# Fitting a nanobody to the loops and strands of a lipocalin-like protein

How does a binder cover a surface that is oily and polar at once? This site, on a lipocalin-like domain-containing protein from Saprospiraceae, mixed methionines and aromatic rings with charged side chains and loop backbone. Burying the oily groups is generally favorable, but each polar group that loses its water needs a new partner.

The target sequence was: MNKSIYLFLFMLIGASCKKDTLINNSLIKGKWMVTEAHRDGKKTKMMSGAYFYFDDSIISTNYMGADNQFYYYIDKNNIFEKTHNELLFQTLLDKEQNLIFETKIQNVPFTLKLKKE

The starting nanobody was: QVQLQESGGGLVQPGGSLRLSCAASGSIFGINFMGWYRQAPGKQREQVATINSLGDTDYADSVKGRFTISRDNAKNTVYLQMNSLKPEDTAVYYCNALYFTPYGKLDESWGQGTQVTVSS

A model of the two together, with the target as the first chain:
Amino acid sequence: MNKSIYLFLFMLIGASCKKDTLINNSLIKGKWMVTEAHRDGKKTKMMSGAYFYFDDSIISTNYMGADNQFYYYIDKNNIFEKTHNELLFQTLLDKEQNLIFETKIQNVPFTLKLKKE
Amino acid sequence: QVQLQESGGGLVQPGGSLRLSCAASGSIFGINFMGWYRQAPGKQREQVATINSLGDTDYADSVKGRFTISRDNAKNTVYLQMNSLKPEDTAVYYCNALYFTPYGKLDESWGQGTQVTVSS
């Protein structure tokens, strides 16, 4: 194994170190503005002006069409659509308290950086 | 799913104009963000112009002042008016749409592309 074999073995025991920044409903509740987006590693303005609003069970967004909200749940920092169990975003919190959404669209990686309003 | 059909490409002399159209079908879910991208031979695909559902636009520096993106919501169609064309604008132009499915999943569609050739 490489330089990270110690980190990998420690992560089996210390999974709580990454889980110390676990996203949950309480942390995510409220309005989050997209401030930056990357498509395939390149900065893009595709989601400019977008927001996501989370309450206890519903996500709302201004970038939806006729139906602008859906039910969600969070499992291990992943956000799922509740009825069909569709993975919407993998998430993490950066050191500046920005919420990072990661997803793939037809195998193209997208990353959204969100800041709480 | 949203399907995209481009039209309006062709051969034009430097300084000429073309208007690209991209018609979207399956717009039951609404199309929230549309744009034009281009790819010249041997180069990476680049963003040319985008327009969101609120009418906000963004342009690549290389086309500012020459290209105008617009959208006709009644026809589910986005346009790219290309004026003062230069040989450097020669590329395949692709329409793109970014939208949320009814299940909240982010998805996108691409057209097949239309060739624009600027040559004397």

All structures and outcomes here were computed predictions, with nothing measured at the bench. Residues are numbered sequentially along each chain, without an antibody numbering scheme.

In the starting model, the binder's first recognition loop, CDR1, lay against target Lys45, Met46, Tyr63 and Met64. CDR2 reached target Lys45, while CDR3 stretched from those target loops to the neighboring strands. Each trial began from the best design so far, and only improvements were carried forward.

## The aromatic contacts of CDR1 and CDR3

The first trial combined Phe29 to Leu, Phe100 to Asn and Leu106 to Trp, and was predicted to destabilize the complex. Binder Phe100 had rested against target Phe52, Tyr63 and Met64, and binder Leu106 against target Ile105, while position 29 had no lasting partner. The variant could not be placed reliably. A small amide probably suited the oily patch poorly, though any of the substitutions could have contributed.

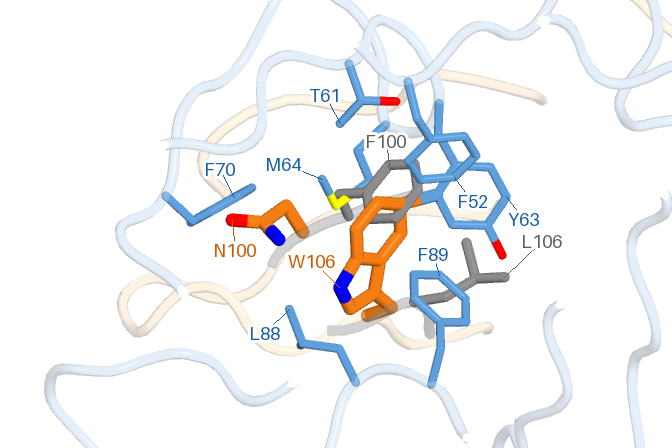
Binder Leu106 to Trp and Phe100 to Asn near target Phe52, Tyr63, Met64 and Leu88, with old side chains gray, new ones orange and target residues blue. The close-ups each come from a single predicted structure, whose polar contacts are dashed; the discussion ignores those that don't recur across predictions.

The sequence containing Phe33 to Trp, Tyr103 to Trp and Gly104 to Ser bound far more loosely in the prediction, with no dependable arrangement. Binder Phe33 had touched target Lys45, Met46 and Tyr63, binder Tyr103 had met target His84, and the glycine had grazed target Phe70 and Leu88. Every replacement was larger, so crowding was one possible cause.

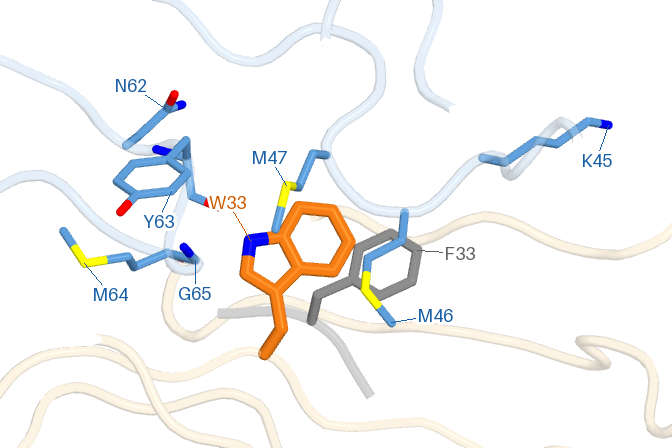
Binder Phe33 to Trp beside target Lys45, Met46 and Tyr63.

When the binder took on Phe29 to Ser and Asn96 to Leu, the result was an improvement in predicted binding, and both were kept. Ser29 brushed target Met64 and Asn68, where the phenylalanine had made no steady contact. Leu96, like the asparagine, only skimmed target Met46, and binder Leu106 gained contact with target Phe110. These modest changes did not reveal which substitution helped.

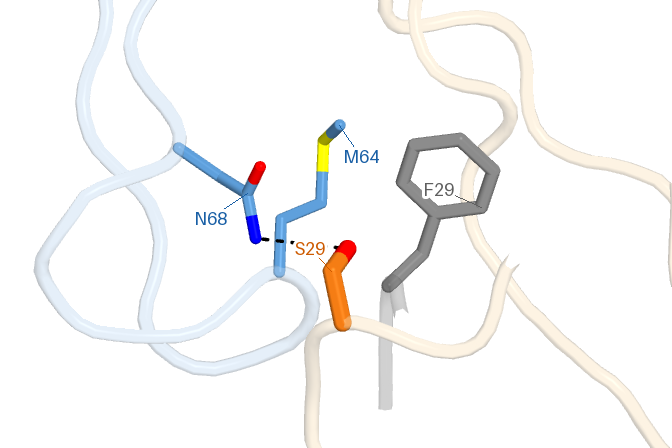
Binder Phe29 to Ser near target Met64 and Asn68, with the earlier binder superimposed on the new pose.

With Asn32 to Arg included, the binder was expected to underperform the best design so far. In that design Asn32 had no persistent contact, whereas the arginine hydrogen-bonded to the backbone of target Met47, Ser48 and Asn62 and lay against Met47 and Ala50. The added contacts left the decline unexplained.

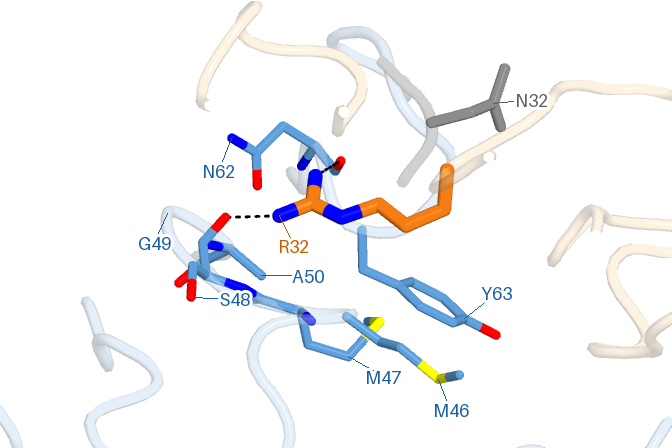
Binder Asn32 to Arg among target Met47, Ser48, Ala50 and Asn62.

## CDR2 on the target loops, CDR3 on the strands

For Leu54 to Phe with Leu106 to Phe, the computation gave much weaker binding. Binder Leu54 had just reached target Gly49, while binder Leu106 had nestled against target Ile105 and Phe110. No trustworthy pose emerged. A rigid ring may have fitted badly where leucine had sat, at either position or both.

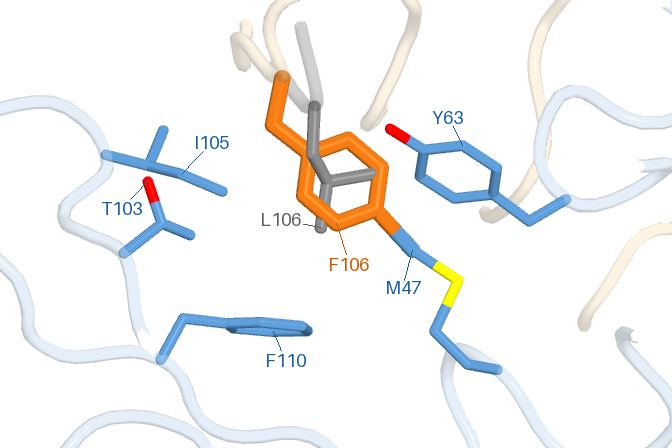
Binder Leu106 to Phe near target Met47, Tyr63, Ile105 and Phe110.

Asp58 to Val together with Leu96 to Gln destabilized the modelled complex. Valine still leaned on target Lys45, and glutamine still grazed target Met46. Elsewhere, binder Phe33 exchanged target Met46 for Met47 and Ala50, and binder Phe100 lost target Met64. Removing a negative charge beside lysine and adding polarity beside methionine were both plausible costs.

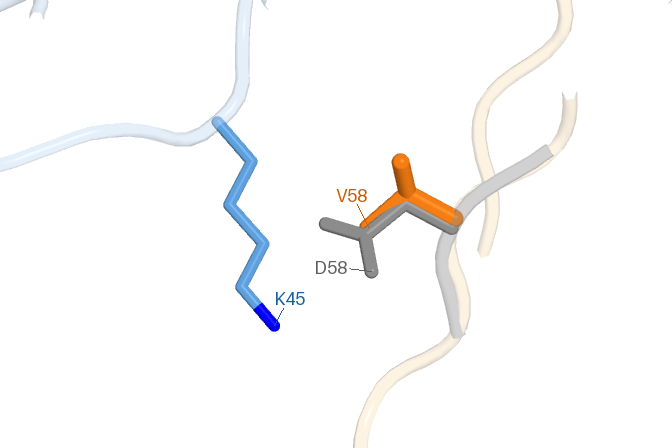
Binder Asp58 to Val beside target Lys45, with the earlier binder overlaid on the new pose.

The sequence carrying Lys105 to Asp was predicted to bind far more loosely. The binder's lysine had lain against target Glu86 and formed a salt bridge with it, while the variant found no convincing placement. The likely reason was repulsion between neighboring carboxylates, compounded by the loss of lysine's long chain.

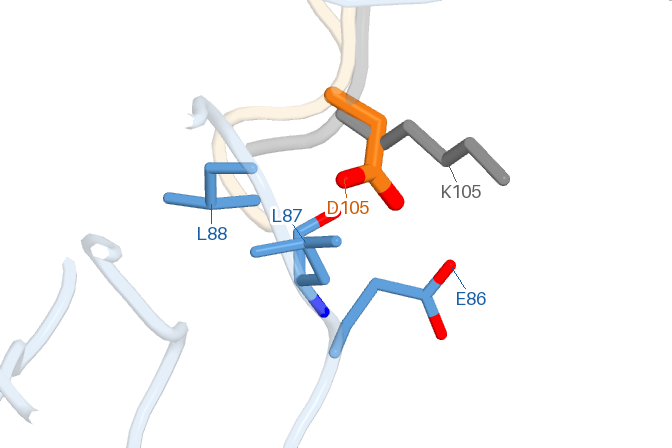
Binder Lys105 to Asp near target Glu86, Leu87 and Leu88, with the variant superimposed on the earlier design's pose.

Giving the binder Gly104 to Lys improved predicted binding, and the substitution was carried forward. Glycine had scarcely reached target Phe70 and Leu88. Lysine lay along both, touched target Met64 and Glu81, and formed a salt bridge with target Asp67. Its hydrocarbon stem and charged tip apparently suited an oily patch with an acidic rim, even though binder Lys105 lost its bridge to target Glu86.

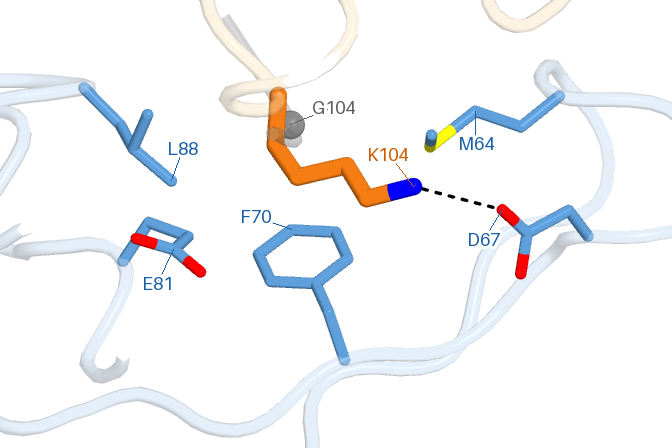
Binder Gly104 to Lys among target Met64, Asp67, Phe70, Glu81 and Leu88.

## Around target Lys45, Gly49 and Tyr63

With Asn32 to Arg added to this new background, the binder was expected to fall short of the best design so far. Here Asn32 had touched target Tyr63 and hydrogen-bonded to its backbone. Arginine instead bonded to the backbone of target Met46, Ser48 and Asn62 and pressed against Met47 and Ala50. Meanwhile, binder Asn52 lost its bond to target Ser48, and binder Leu98 and Phe100 left target Met47. The arginine may have gained its contacts at its neighbors' expense.

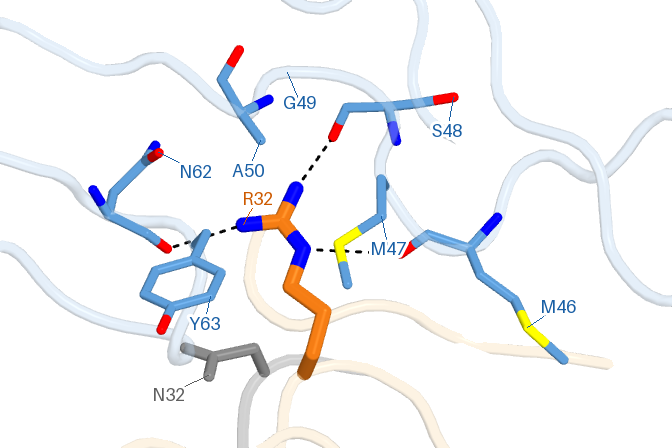
Binder Asn32 to Arg beside target Met46, Met47, Ser48, Asn62 and Tyr63.

Computed binding for Asp58 to Pro was weaker. The binder's aspartate had formed a salt bridge with target Lys45, whereas proline held no steady contact. The bond from binder Asn52 to target Ser48 and the bridge from binder Lys104 to target Asp67 also disappeared. As with valine earlier, the missing charge offered an explanation, and proline might also have strained the backbone.

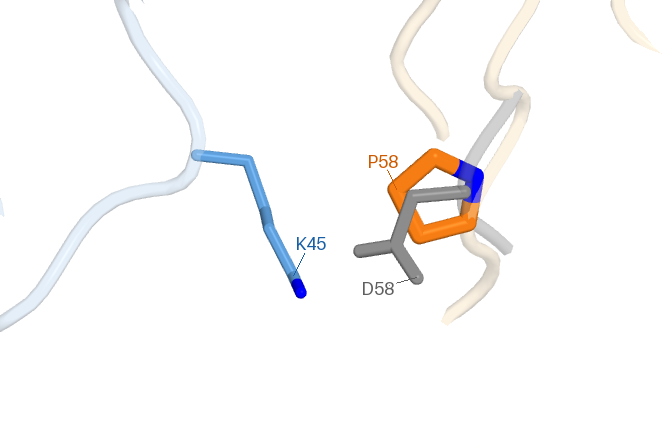
Binder Asp58 to Pro next to target Lys45.

Leu54 to Ile was predicted to destabilize the complex. The binder's leucine now rested on target Gly49 and Tyr63, but isoleucine only skimmed target Ser48, Gly49 and Asn62. Contacts elsewhere were both gained and lost. Because these side chains are isomers, the result pointed to shape: branching next to the backbone probably spoiled the fit.

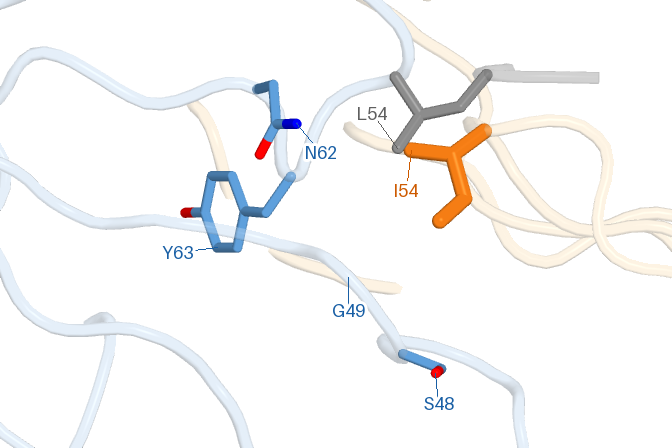
Binder Leu54 to Ile near target Ser48, Gly49, Asn62 and Tyr63.

The sequence containing Leu106 to Arg bound much more loosely in the model. Leucine had sat among target Met47, Ile105 and Phe110. Arginine hydrogen-bonded to target Tyr63 and Thr103 and to the backbone of Leu87 and Leu88, but the binder shifted, and its Leu98 and Phe100 lost target Met47. The new bonds apparently could not pay for putting a charge into a hydrophobic cluster.

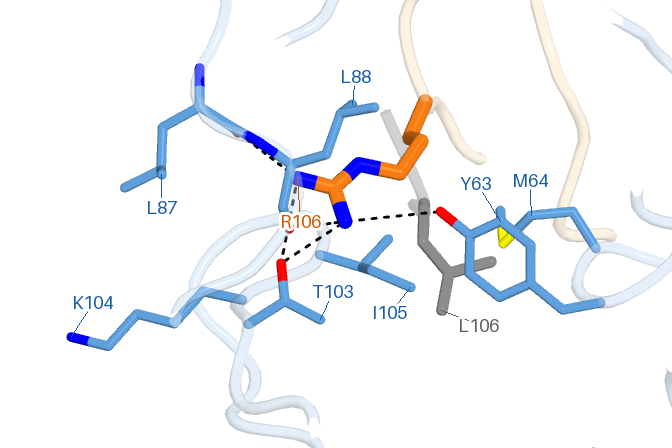
Binder Leu106 to Arg among target Tyr63, Leu87, Leu88, Thr103 and Ile105.

When the binder took on Leu54 to Val, predicted binding declined. Valine kept leucine's contact with target Gly49 but no longer reached target Tyr63, and binder Asn32 also lost its packing against that ring. Together with the isoleucine trial, this suggested that the position needed leucine's reach as well as its hydrophobicity.

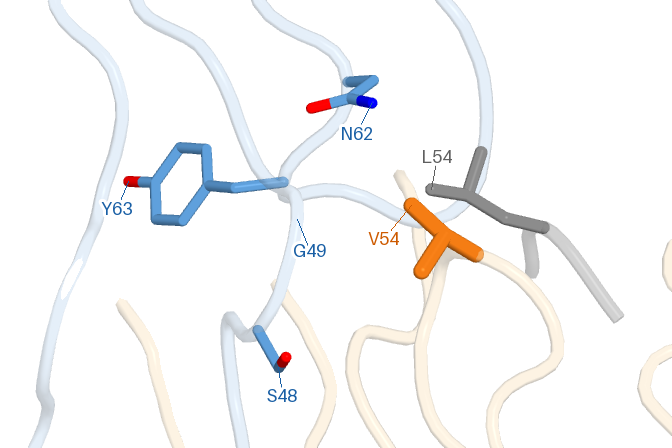
Binder Leu54 to Val near target Gly49 and Tyr63.

## Target Met46 and the acidic rim

With Leu96 to Arg, Tyr103 to Lys and Lys104 to Phe, the binder was expected to trail the best design so far by a wide margin. Binder Leu96 had been lying against target Met46, the tyrosine against target His84 and Glu86, and the lysine across the patch around target Phe70. The variant's placement was too uncertain to read. A charge beside methionine and the loss of the bridge to target Asp67 were both suspects, but neither was tested alone here.

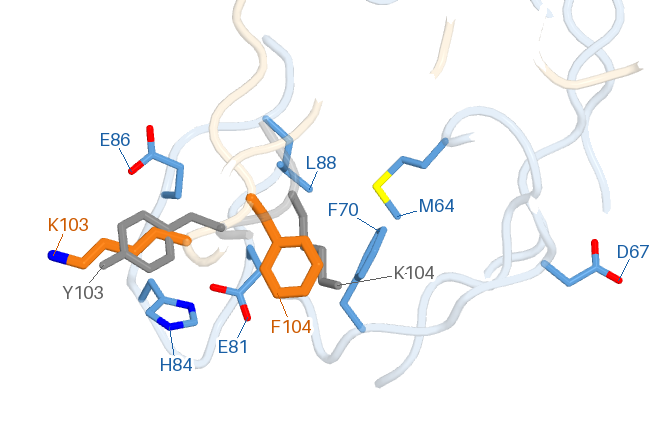
Binder Lys104 to Phe and Tyr103 to Lys near target Asp67, Phe70, Glu81, His84 and Glu86.

For Phe33 to Pro with Leu54 to His, the computation gave weaker binding. Proline kept the phenylalanine's contact with target Met46 but lost Lys45, while histidine traded target Gly49 and Tyr63 for Asn62. Binder Ser53 gained a hydrogen bond to the backbone of target Gly65, yet binder Leu98 and Phe100 again left target Met47. Losing Leu54 might have sufficed, so proline's own effect remained unknown.

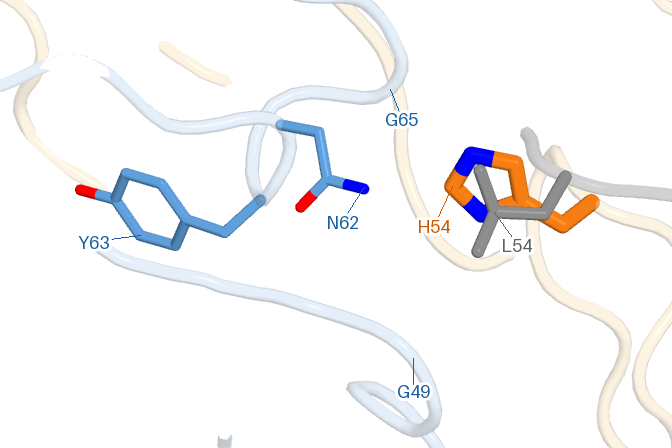
Binder Leu54 to His among target Gly49, Asn62, Tyr63 and Gly65.

Asn32 to Arg, Phe33 to Ala and Asp56 to Val together stabilized the modelled complex, and all were kept. Where asparagine had engaged only target Tyr63, arginine hydrogen-bonded to the backbone of target Met46, Met47, Ser48 and Asn62 and lay against Met47, Ala50 and Tyr63. Binder Ala33 retained target Met46, and Val56 met target Lys45 and Ser48, where aspartate had had no steady partner. Binder Thr50 also reached target Met46, and binder Asn52 gained bonds to the backbone of target Lys45 and Met46.

Arginine alone had twice lowered predicted binding, so its surroundings mattered. Perhaps removing the adjacent ring let the target loop settle against both the arginine and CDR2, though the valine could also have supplied the gain.

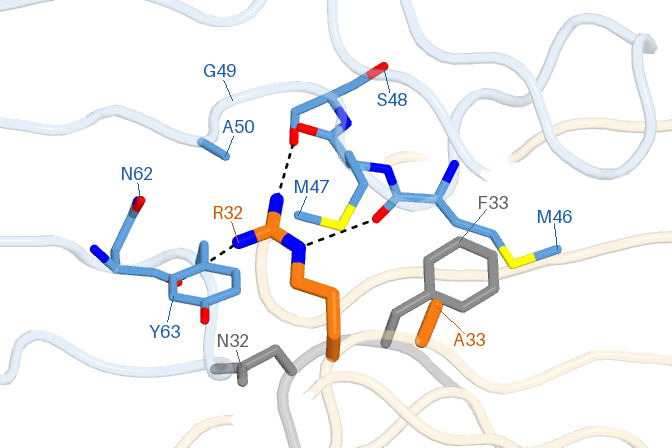
Binder Asn32 to Arg and Phe33 to Ala beside target Met46, Met47, Ser48, Asn62 and Tyr63.

The sequence containing Ile28 to Thr, Tyr103 to Arg and Lys104 to Gly was predicted to bind about as tightly, and was not adopted. Neither residue at binder position 28 held a steady contact. Arg103 preserved the contacts with target His84 and Glu86 and added a salt bridge to the latter. Glycine gave up lysine's close packing and its backbone bond to target Tyr63, and binder Arg32 lost its bonds to target Met46 and Met47. Gains and losses may have cancelled.

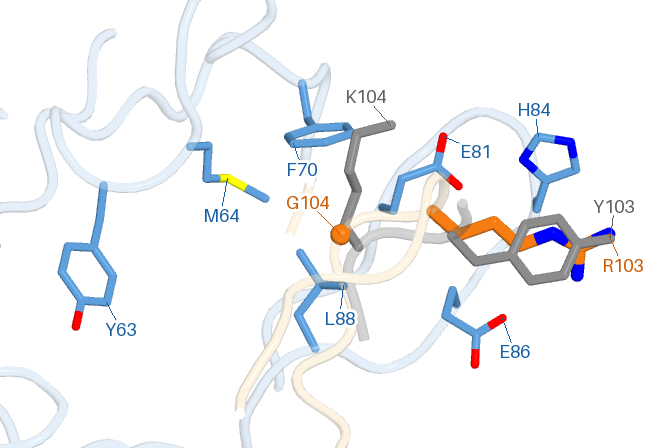
Binder Tyr103 to Arg and Lys104 to Gly near target Tyr63, Met64, Phe70, His84 and Glu86.

Giving the binder Leu96 to Met and Leu106 to Ile brought essentially no change in predicted binding, so the leucines stayed. Methionine still touched target Met46, and isoleucine still touched target Ile105 and Phe110. Both sites seemed to tolerate another nonaromatic, oily side chain of similar size.

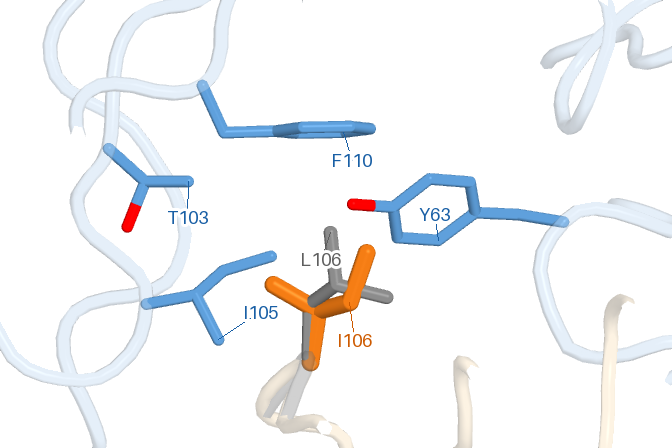
Binder Leu106 to Ile beside target Ile105 and Phe110.

## The interface as a whole

The best design overall carried Phe29 to Ser, Asn32 to Arg, Phe33 to Ala, Asp56 to Val, Asn96 to Leu and Gly104 to Lys. It was predicted to bind far better than the starting nanobody, with a confidently modelled interface.

Its sequence was: QVQLQESGGGLVQPGGSLRLSCAASGSISGIRAMGWYRQAPGKQREQVATINSLGVTDYADSVKGRFTISRDNAKNTVYLQMNSLKPEDTAVYYCLALYFTPYKKLDESWGQGTQVTVSS

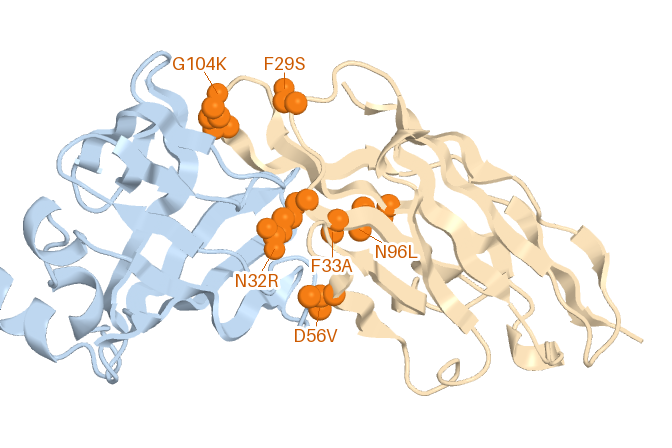
The whole final complex, with the target pale blue, the binder pale orange and side chains that differ from the start as orange spheres.

Along the target loop from Lys45 to Ala50, the predictions favored hydrogen bonds to the backbone and snug packing around Met46. Binder Arg32 and Asn52 supplied the bonds, while Ala33, Tyr37, Thr50, Leu96 and Leu98 surrounded the methionine. Arg32 was favored only in the company of Ala33 and Val56. Nearby, the models preferred leucine at binder position 54 and aspartate at 58, facing target Gly49 and Lys45 respectively.

In CDR3, the favored designs kept aromatic Phe100 against target Tyr63 and Met64, and a medium aliphatic residue at 106 against target Ile105 and Phe110. Long, positive side chains suited the acidic rim, with binder Lys105 accompanied by Lys104 or, in one comparable design, Arg103. Binder Asp107 and Glu108 made polar contacts with target Gln106 and Arg39 but were never varied.

The predictions argued against a negative charge at binder position 105, arginine at 106, proline at 58 and branching next to the backbone at 54. Larger rings at 33 and 106 also looked unpromising, although they appeared only in combinations. Extra hydrogen bonds alone did not ensure better predicted binding, and their value seemed to depend on how well the neighboring side chains still fitted.